# Designing a minibinder against a bacterial dihydrofolate reductase

A glycine on the face of a helix, flanked by arginines and a leucine, marks this site on dihydrofolate reductase from Alphaproteobacteria. With no side chain, it leaves room for a partner to approach closely. A strand edge and loops complete the site. All structures and outcomes here come from computation, so they are plausible predictions that remain untested.

Target sequence: MTPSRSAVRQVIRPSIVLIAAVSENGVIGRANALPWRLKSDMRHFRALTMGKPVVMGRKTYLSIGKPLPGRTNIVVSRDPAFAVAGVLVAGTLTAALEAARGDVLRRGTSETAIIGGAELYAQAMPVADRLEITRVHADIRGDAMFPSVDPAVWREVARKEQAAGPGDDADMTFITYRPAGAGGGSESSAL

Starting binder, 64 residues: MSILEEARKRAEEIAREKGLKPRDVKPVRLAEGDKLYVVLIFFVEVNGVEKPVEIKILVKRLKR

The predicted pose of the binder on its target:
Amino acid sequence: MTPSRSAVRQVIRPSIVLIAAVSENGVIGRANALPWRLKSDMRHFRALTMGKPVVMGRKTYLSIGKPLPGRTNIVVSRDPAFAVAGVLVAGTLTAALEAARGDVLRRGTSETAIIGGAELYAQAMPVADRLEITRVHADIRGDAMFPSVDPAVWREVARKEQAAGPGDDADMTFITYRPAGAGGGSESSAL
Amino acid sequence: MSILEEARKRAEEIAREKGLKPRDVKPVRLAEGDKLYVVLIFFVEVNGVEKPVEIKILVKRLKR
């Protein structure tokens, strides 16, 4: 039995969370526009990300159109000319995640959110600690797909049904996934 | 050598002067107003607590 360390030594690397809205047929977007309007999902997204660093690709940033308020916006782009006031630009996901780690420590929070697009979700899946998936109950044509969620790796741990309300084009389900076998660490999976 | 690369190298020199090790640094860029910076982010331990240390170097002014 290993004796416990001081509470200061419990500061750990931030969790990496992928947050996405995904249609029944796996679509997360089309061109420079969202293929749906989901006010309920926007509220859910804001609640998951407020006060945290958010990491996204250039196409996702341009689709949003402005920096997300109250969050540290980090955009992955290799274009040396890409610059937006108040946005950090990193050349790789790895560099973006280190900048996000600095932000997490500065803010005293615990998570970095990856908010798209398809390429970043695919790159981040092997290192992700949690998925927050909004399953949009519609089949949508699109060219951007979410990576497959392998049930041998990811276990659904929570689910909430959300019927379409004003400003929603479809019903949706909010689903939380965690890794099936996160053993060996000393961290608590509280809450 | 680009002005971005030159700014990165100047940031690395400043890091070394402060006893930081720039070889593991992954630079990012930050635009504030009309200025573009390169930012190097280090992680140091102070009294058992990890803290970020940032070195920010002006690259150029952006045109409006």
């Amino acid at each position: 039995m290993t004796p416990s360390r001081s509470a200061v030594r419990q500061v750990i690397r931030p969790s990496i969370v992928l947050i996405a809205a995904v249609s029944e047929n796996g679509v997360i977007g089309r061109a420079n526009a969202l293929p749906w309007r989901l006010k309920s999902d926007m509220r859910h997204f804001r609640a998951l990300t407020m006060g945290k660093p958010v990491v996204m690709g250039r196409k996702t940033y341009l689709s949003i159109g402005k920096p997300l308020p109250g969050r540290t916006n980090i955009v992955v782009s290799r274009d040396p000319a890409f610059a937006v006031a108040g946005v950090l630009v990193a050349g790789t996901l790895t560099a973006a995640l280190e900048a996000a780690r600095g932000d997490v420590l500065r803010r005293g929070t615990s998570e970095t959110a990856i908010i798209g697009g398809a390429e970043l979700y695919a790159q981040a899946m092997p290192v992700a600690d949690r998925l927050e998936i909004t399953r949009v109950h519609a089949d949508i044509r699109g060219d951007a797909m979410f990576p497959s969620v392998d049930p041998a790796v990811w276990r659904e741990v929570a689910r909430k049904e959300q019927a379409a309300g004003p400003g929603d084009d479809a019903d949706m389900t909010f689903i939380t996934y965690r890794p099936a076998g996160a053993g060996g660490g000393s961290e608590s999976s509280a809450l | 050598m680009s002005i971005l690369e030159e700014a990165r190298k100047r940031a690395e020199e400043i890091a070394r002067e402060k006893g930081l090790k720039p070889r593991d640094v992954k630079p990012v860029r930050l635009a504030e107003g009309d200025k573009l910076y390169v930012v190097l982010i280090f992680f140091v331990e102070v009294n058992g607590v990890e803290k970020p240390v940032e070195i920010k170097i002006l690259v150029k002014r952006l045109k409006r």

The binder's first strand pairs with the target's backbone at V89 and G86, while its other strands cover the helix around target G102. Every mutation is in the binder, and each mutant is compared with the baseline, the best design so far.

## The helix face and the strand edge

The first mutant combines E to K at position 17, P to A at position 52 and L to F at position 58. Of these, only P52 has steady contacts, with target G102 and L105. Computed binding goes down. A52 reaches only G102, so lost packing may contribute, though the other mutations could also matter.

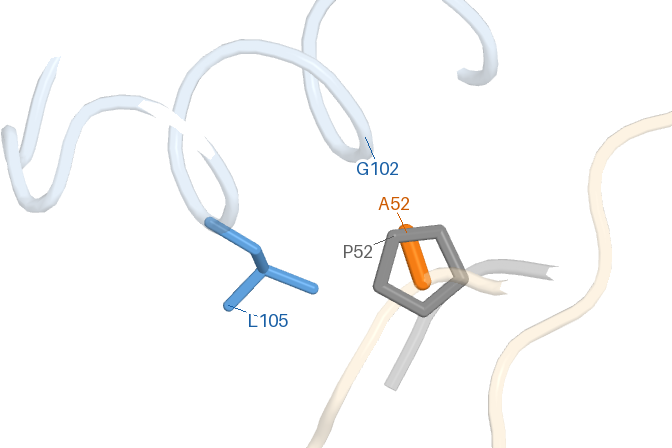
P to A at position 52 beside target G102 and L105, with the old side chain gray, the new one orange and target residues blue. The close-ups each come from a single predicted structure, whose polar contacts are dashed; only those that persist from model to model count as bonds in the text.

Next come R to M at position 29, A to P at position 31 and E to N at position 54. R29 hydrogen-bonds to the backbone of target D79 and F82, rests on P80 and pairs with V89. A31 pairs with target G86, and E54 forms a salt bridge with R106. Computed binding falls sharply, and the model cannot place the binder reliably. Methionine lacks arginine's side-chain donors, proline lacks a backbone NH and asparagine lacks charge; any could be responsible.

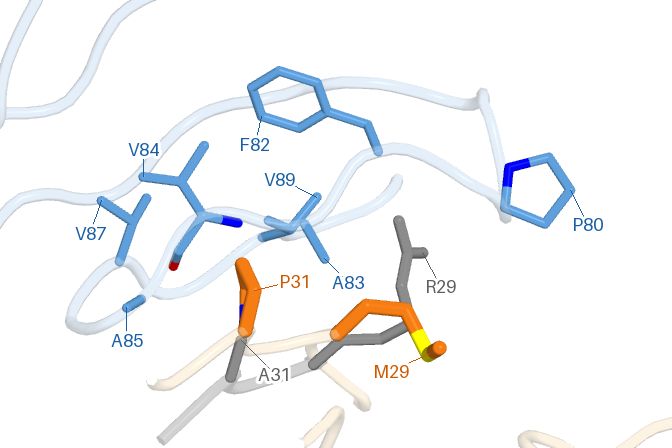
R to M at position 29 and A to P at position 31, overlaid on the earlier pose near target P80, F82 and V89.

Another mutant carries L to P at position 30, F to Y at position 43 and P to M at position 52. L30 lies against target L88, while F43 covers E98, R101, G102 and L105 next to P52. The combination is computed to be strongly unfavorable, with no dependable binding geometry. Proline may distort the pairing strand, or the larger side chains may crowd the helix.

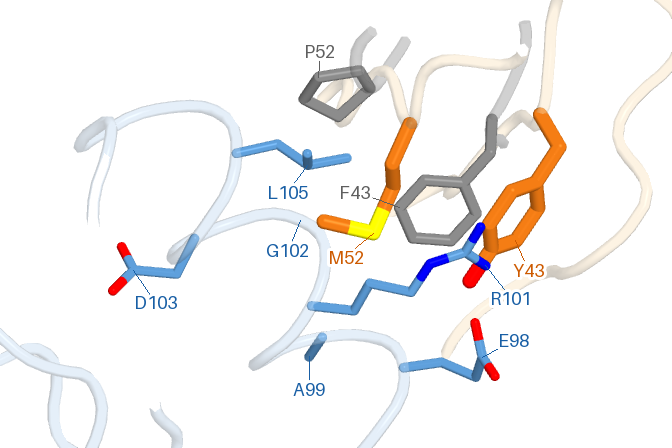
F to Y at position 43 and P to M at position 52, overlaid on the earlier pose near target R101, G102 and L105.

Now take K to V at position 26, which touches target A95, with V to L at position 39, which has no steady contact. Computed binding goes up, and this mutant becomes the baseline. V26 meets target A95 and E98, and L39 just reaches L88. Valine suits a strand and leucine extends the nonpolar surface, but their contributions cannot be separated.

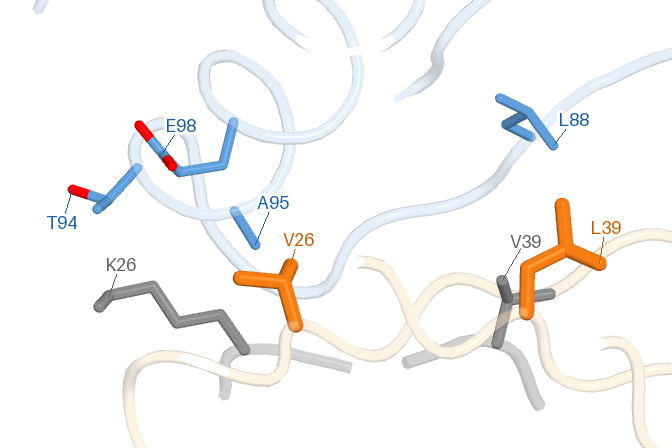
K to V at position 26 and V to L at position 39, with target L88, A95 and E98.

## The helix contact and the binder's periphery

I to E at position 3 and L to F at position 4 accompany P to A at position 52. I3 makes no lasting contact, L4 grazes target P80, and P52 sits on G102 and L105. The result is computed to be unfavorable. F4 loses P80 and A52 loses L105, suggesting thinner packing.

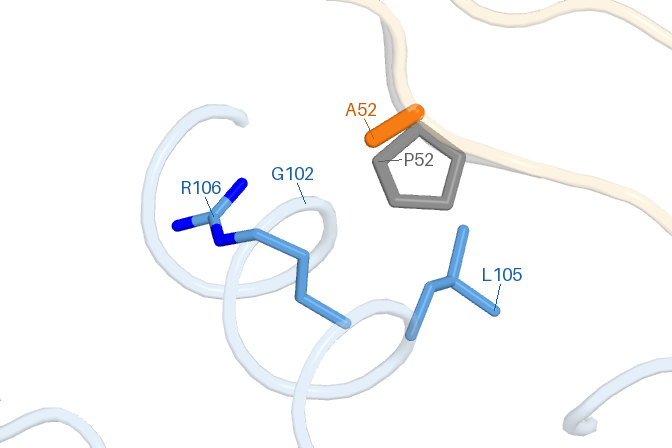
P to A at position 52, with target G102, L105 and R106.

D to G at position 34, in a loop without steady target contact, is paired with P to A at position 52, the G102 and L105 contact. Computed binding drops steeply. A52 again keeps only G102, which hardly explains so large a fall; glycine may loosen the loop.

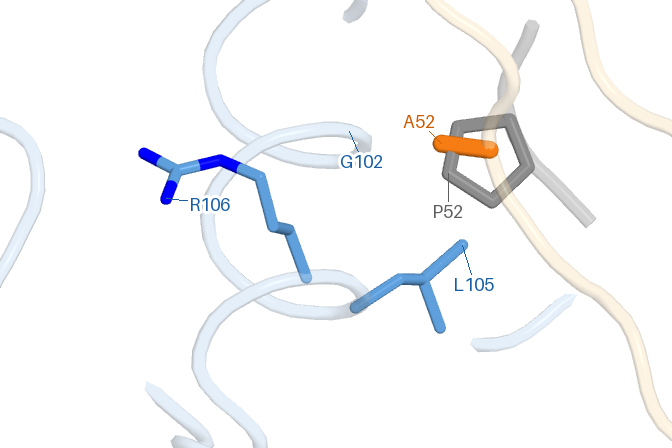
Target G102, L105 and R106 around the P to A mutation at position 52.

I to E at position 3, clear of the target, returns with L to I at position 30, which rests on target L88. Computed binding is essentially unchanged, and the baseline stays. I30 touches target G86, V87 and L88, so a similar nonpolar side chain seems tolerated.

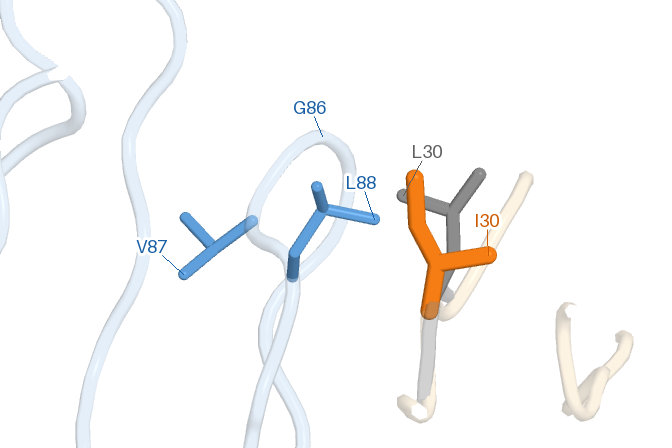
L to I at position 30, with target G86, V87 and L88.

The next mutant has just L to F at position 4, near target P80, and P to A at position 52, over G102 and L105. Computed binding goes down heavily. Contacts with P80 and L105 disappear, as they did when E3 was also present. That earlier loss was milder, a difference the contacts do not explain.

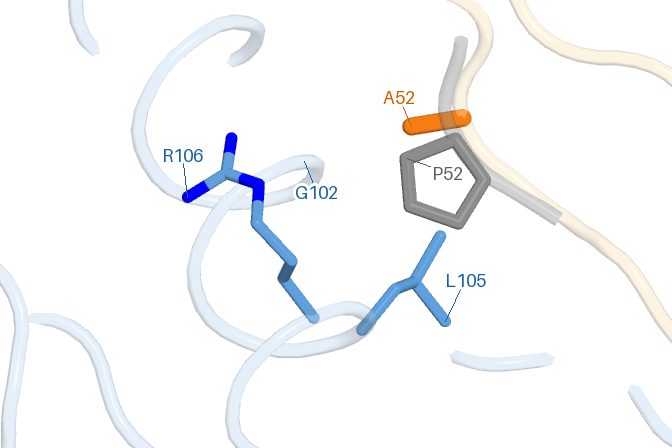
P to A at position 52, facing target G102, L105 and R106.

## The target's loop and arginines

L to F at position 30 joins F to H at position 43 and E to H at position 50. L30 contacts target L88, F43 covers R101, G102 and L105, and E50 makes a salt bridge with R101. This set is computed to be highly unfavorable, leaving the binder's placement uncertain. The histidines probably weaken nonpolar packing and charge pairing, and F30 may fit poorly.

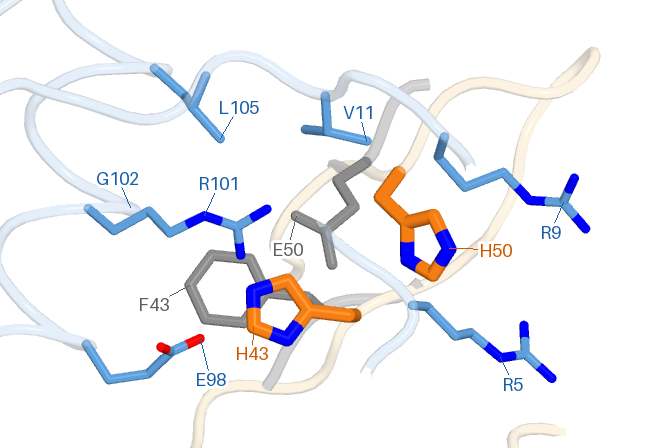
F to H at position 43 and E to H at position 50, overlaid on the earlier pose near target R101, G102 and L105.

Consider A to Y at position 31 with E to D at position 45. In this baseline A31 brushes target A83 through V87, and E45 forms a salt bridge with R9. Computed binding declines. Y31 meets target A83 and pairs with G86, but the shorter D45 touches R9 without the bridge, and binder R29 loses P80. Those losses may outweigh the gains.

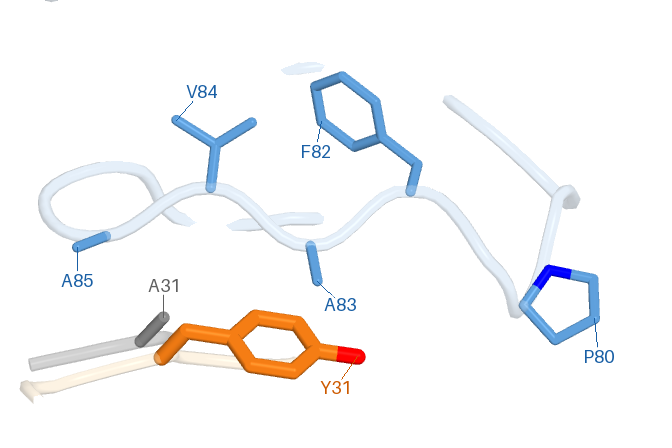
A to Y at position 31, with target P80, F82 and A83 through A85.

R to Y at position 29, A to G at position 31 and L to F at position 39 are tested together. R29 holds the backbone of target D79 and F82, A31 skims the loop, and L39 lightly touches L88. Computed binding plunges, and no reliable arrangement emerges. Losing arginine's hydrogen bonds is a plausible cause, alongside glycine's flexibility and phenylalanine's bulk.

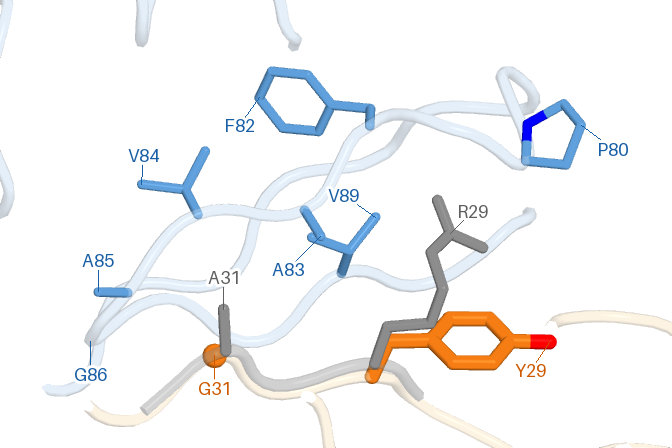
R to Y at position 29 and A to G at position 31, overlaid on the earlier pose near target F82, G86 and V89.

The same loop contacts are altered by R to W at position 29 and A to L at position 31. The pair is computed to be unfavorable. L31 lies along target A83 through A85, and W29 keeps its packing and pairing with V89 but loses D79, P80 and F82. Nonpolar contact apparently fails to replace arginine's bonds.

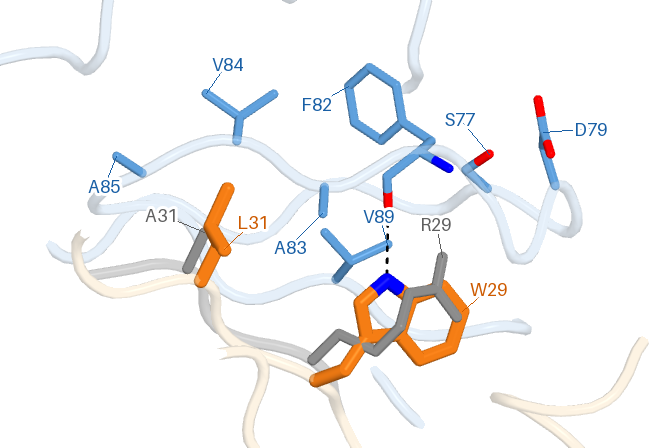
R to W at position 29 and A to L at position 31, with target D79, F82 through A85 and V89.

## The binder's sheet and its connecting loops

L to K at position 30, P to A at position 52 and R to P at position 61 form the next mutant. L30 touches target L88, P52 touches G102 and L105, and R61 has no steady partner. Computed binding goes down. K30 retains L88 and binder A31 gains V84, while A52 loses L105. Charge beside L88 or proline in a binder helix could also carry a cost.

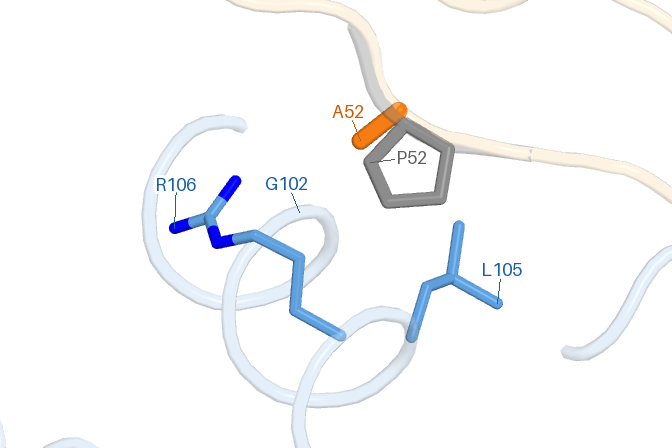
P to A at position 52, near target G102, L105 and R106.

N to S at position 47, in a loop free of the target, comes with E to Y at position 50 and P to L at position 52. E50 pairs with target R101, and P52 lies over G102 and L105. The mutant is computed to be very unfavorable and has no trustworthy pose. Removing the salt bridge or crowding the glycine could explain this.

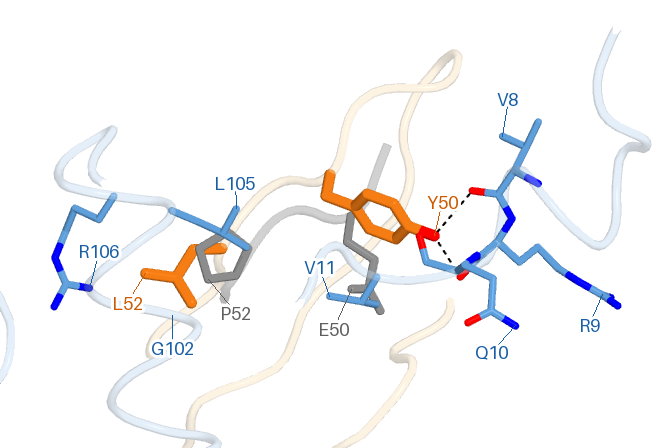
E to Y at position 50 and P to L at position 52, overlaid on the earlier pose near target G102, L105 and R106.

D to S at position 24 and G to K at position 33, both without steady contacts, accompany P to A at position 52, over target G102 and L105. Computed binding rises, and all three mutations enter the baseline. A52 now touches both residues, while S24 and K33 make no lasting contact. They may adjust the binder's shape or charge; alanine's earlier showings give no reason to credit it alone.

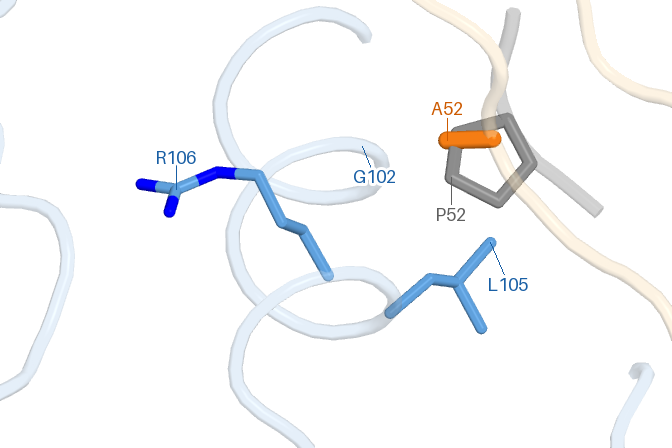
P to A at position 52, shown against target G102, L105 and R106.

A to T at position 31, F to L at position 43 and E to L at position 45 follow. A31 touches target A83 and pairs with G86, F43 covers R101, G102 and L105, and E45 now lacks a steady partner. Computed binding is lower. T31 keeps G86 and shifts to A85, L45 grazes V11, and L43 retains only R101. Binder S24 and R29 gain hydrogen bonds to target E98 and P80, respectively, but binder R23 approaches the like-charged R101. Reduced helix coverage and repulsion are likely costs.

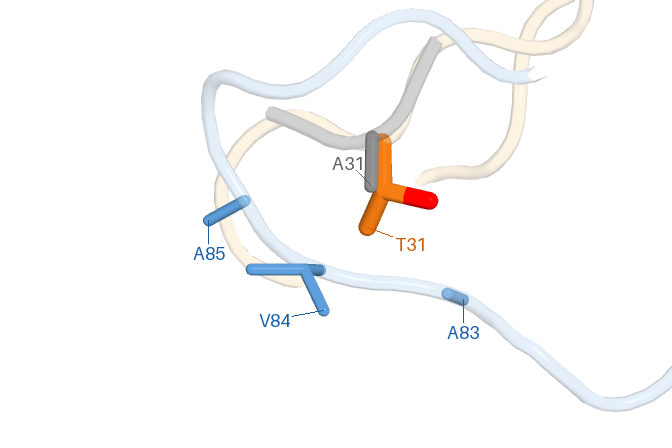
A to T at position 31, with target A83, V84 and A85.

I to T at position 14 and V to E at position 49 replace residues with no steady target contact. Computed binding goes down markedly. Neither new residue engages the target, so contacts offer no explanation; these polar substitutions may disturb the binder's fold.

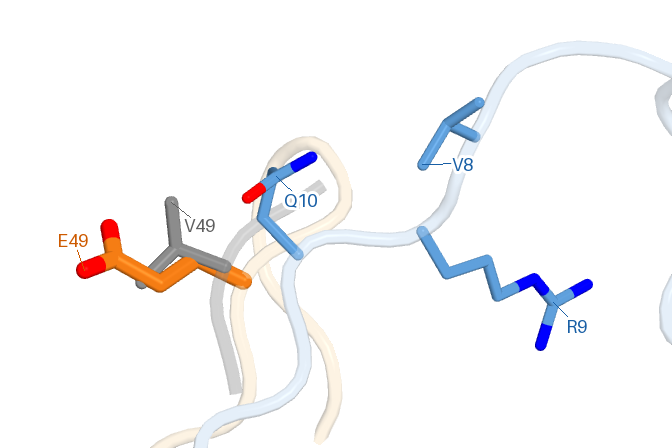
V to E at position 49, with target V8, R9 and Q10.

## The complete interface

The best design carries S24, V26, K33, L39 and A52. Its computed binding is far above that of the starting binder, and its interface is modelled with confidence.

Final binder: MSILEEARKRAEEIAREKGLKPRSVVPVRLAEKDKLYVLLIFFVEVNGVEKAVEIKILVKRLKR

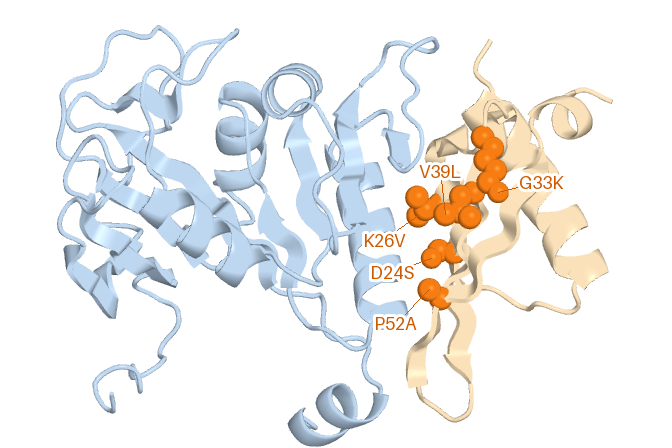
The whole final complex, with the target pale blue, the binder pale orange and side chains that differ from the start as orange spheres.

Because the mutations came in groups, single-position preferences remain inferences. The predictions favor a binder strand paired with target V89 and G86, with arginine at position 29 bonding to the backbone of D79 and F82. They favor aliphatic side chains at binder positions 28, 30 and 39 against target L88, at 26 beside E98 and at 41 against A99, with alanine at 31 beside the loop.

Over target G102 and L105, the favored arrangement is phenylalanine at binder position 43 and a compact alanine or proline at 52, flanked by E50 and E54 pairing with target R101 and R106. The predictions argue against proline in the pairing strand, bulk over the glycine, removing those acids or R29, and polar replacements for nonpolar residues that may support the binder's fold.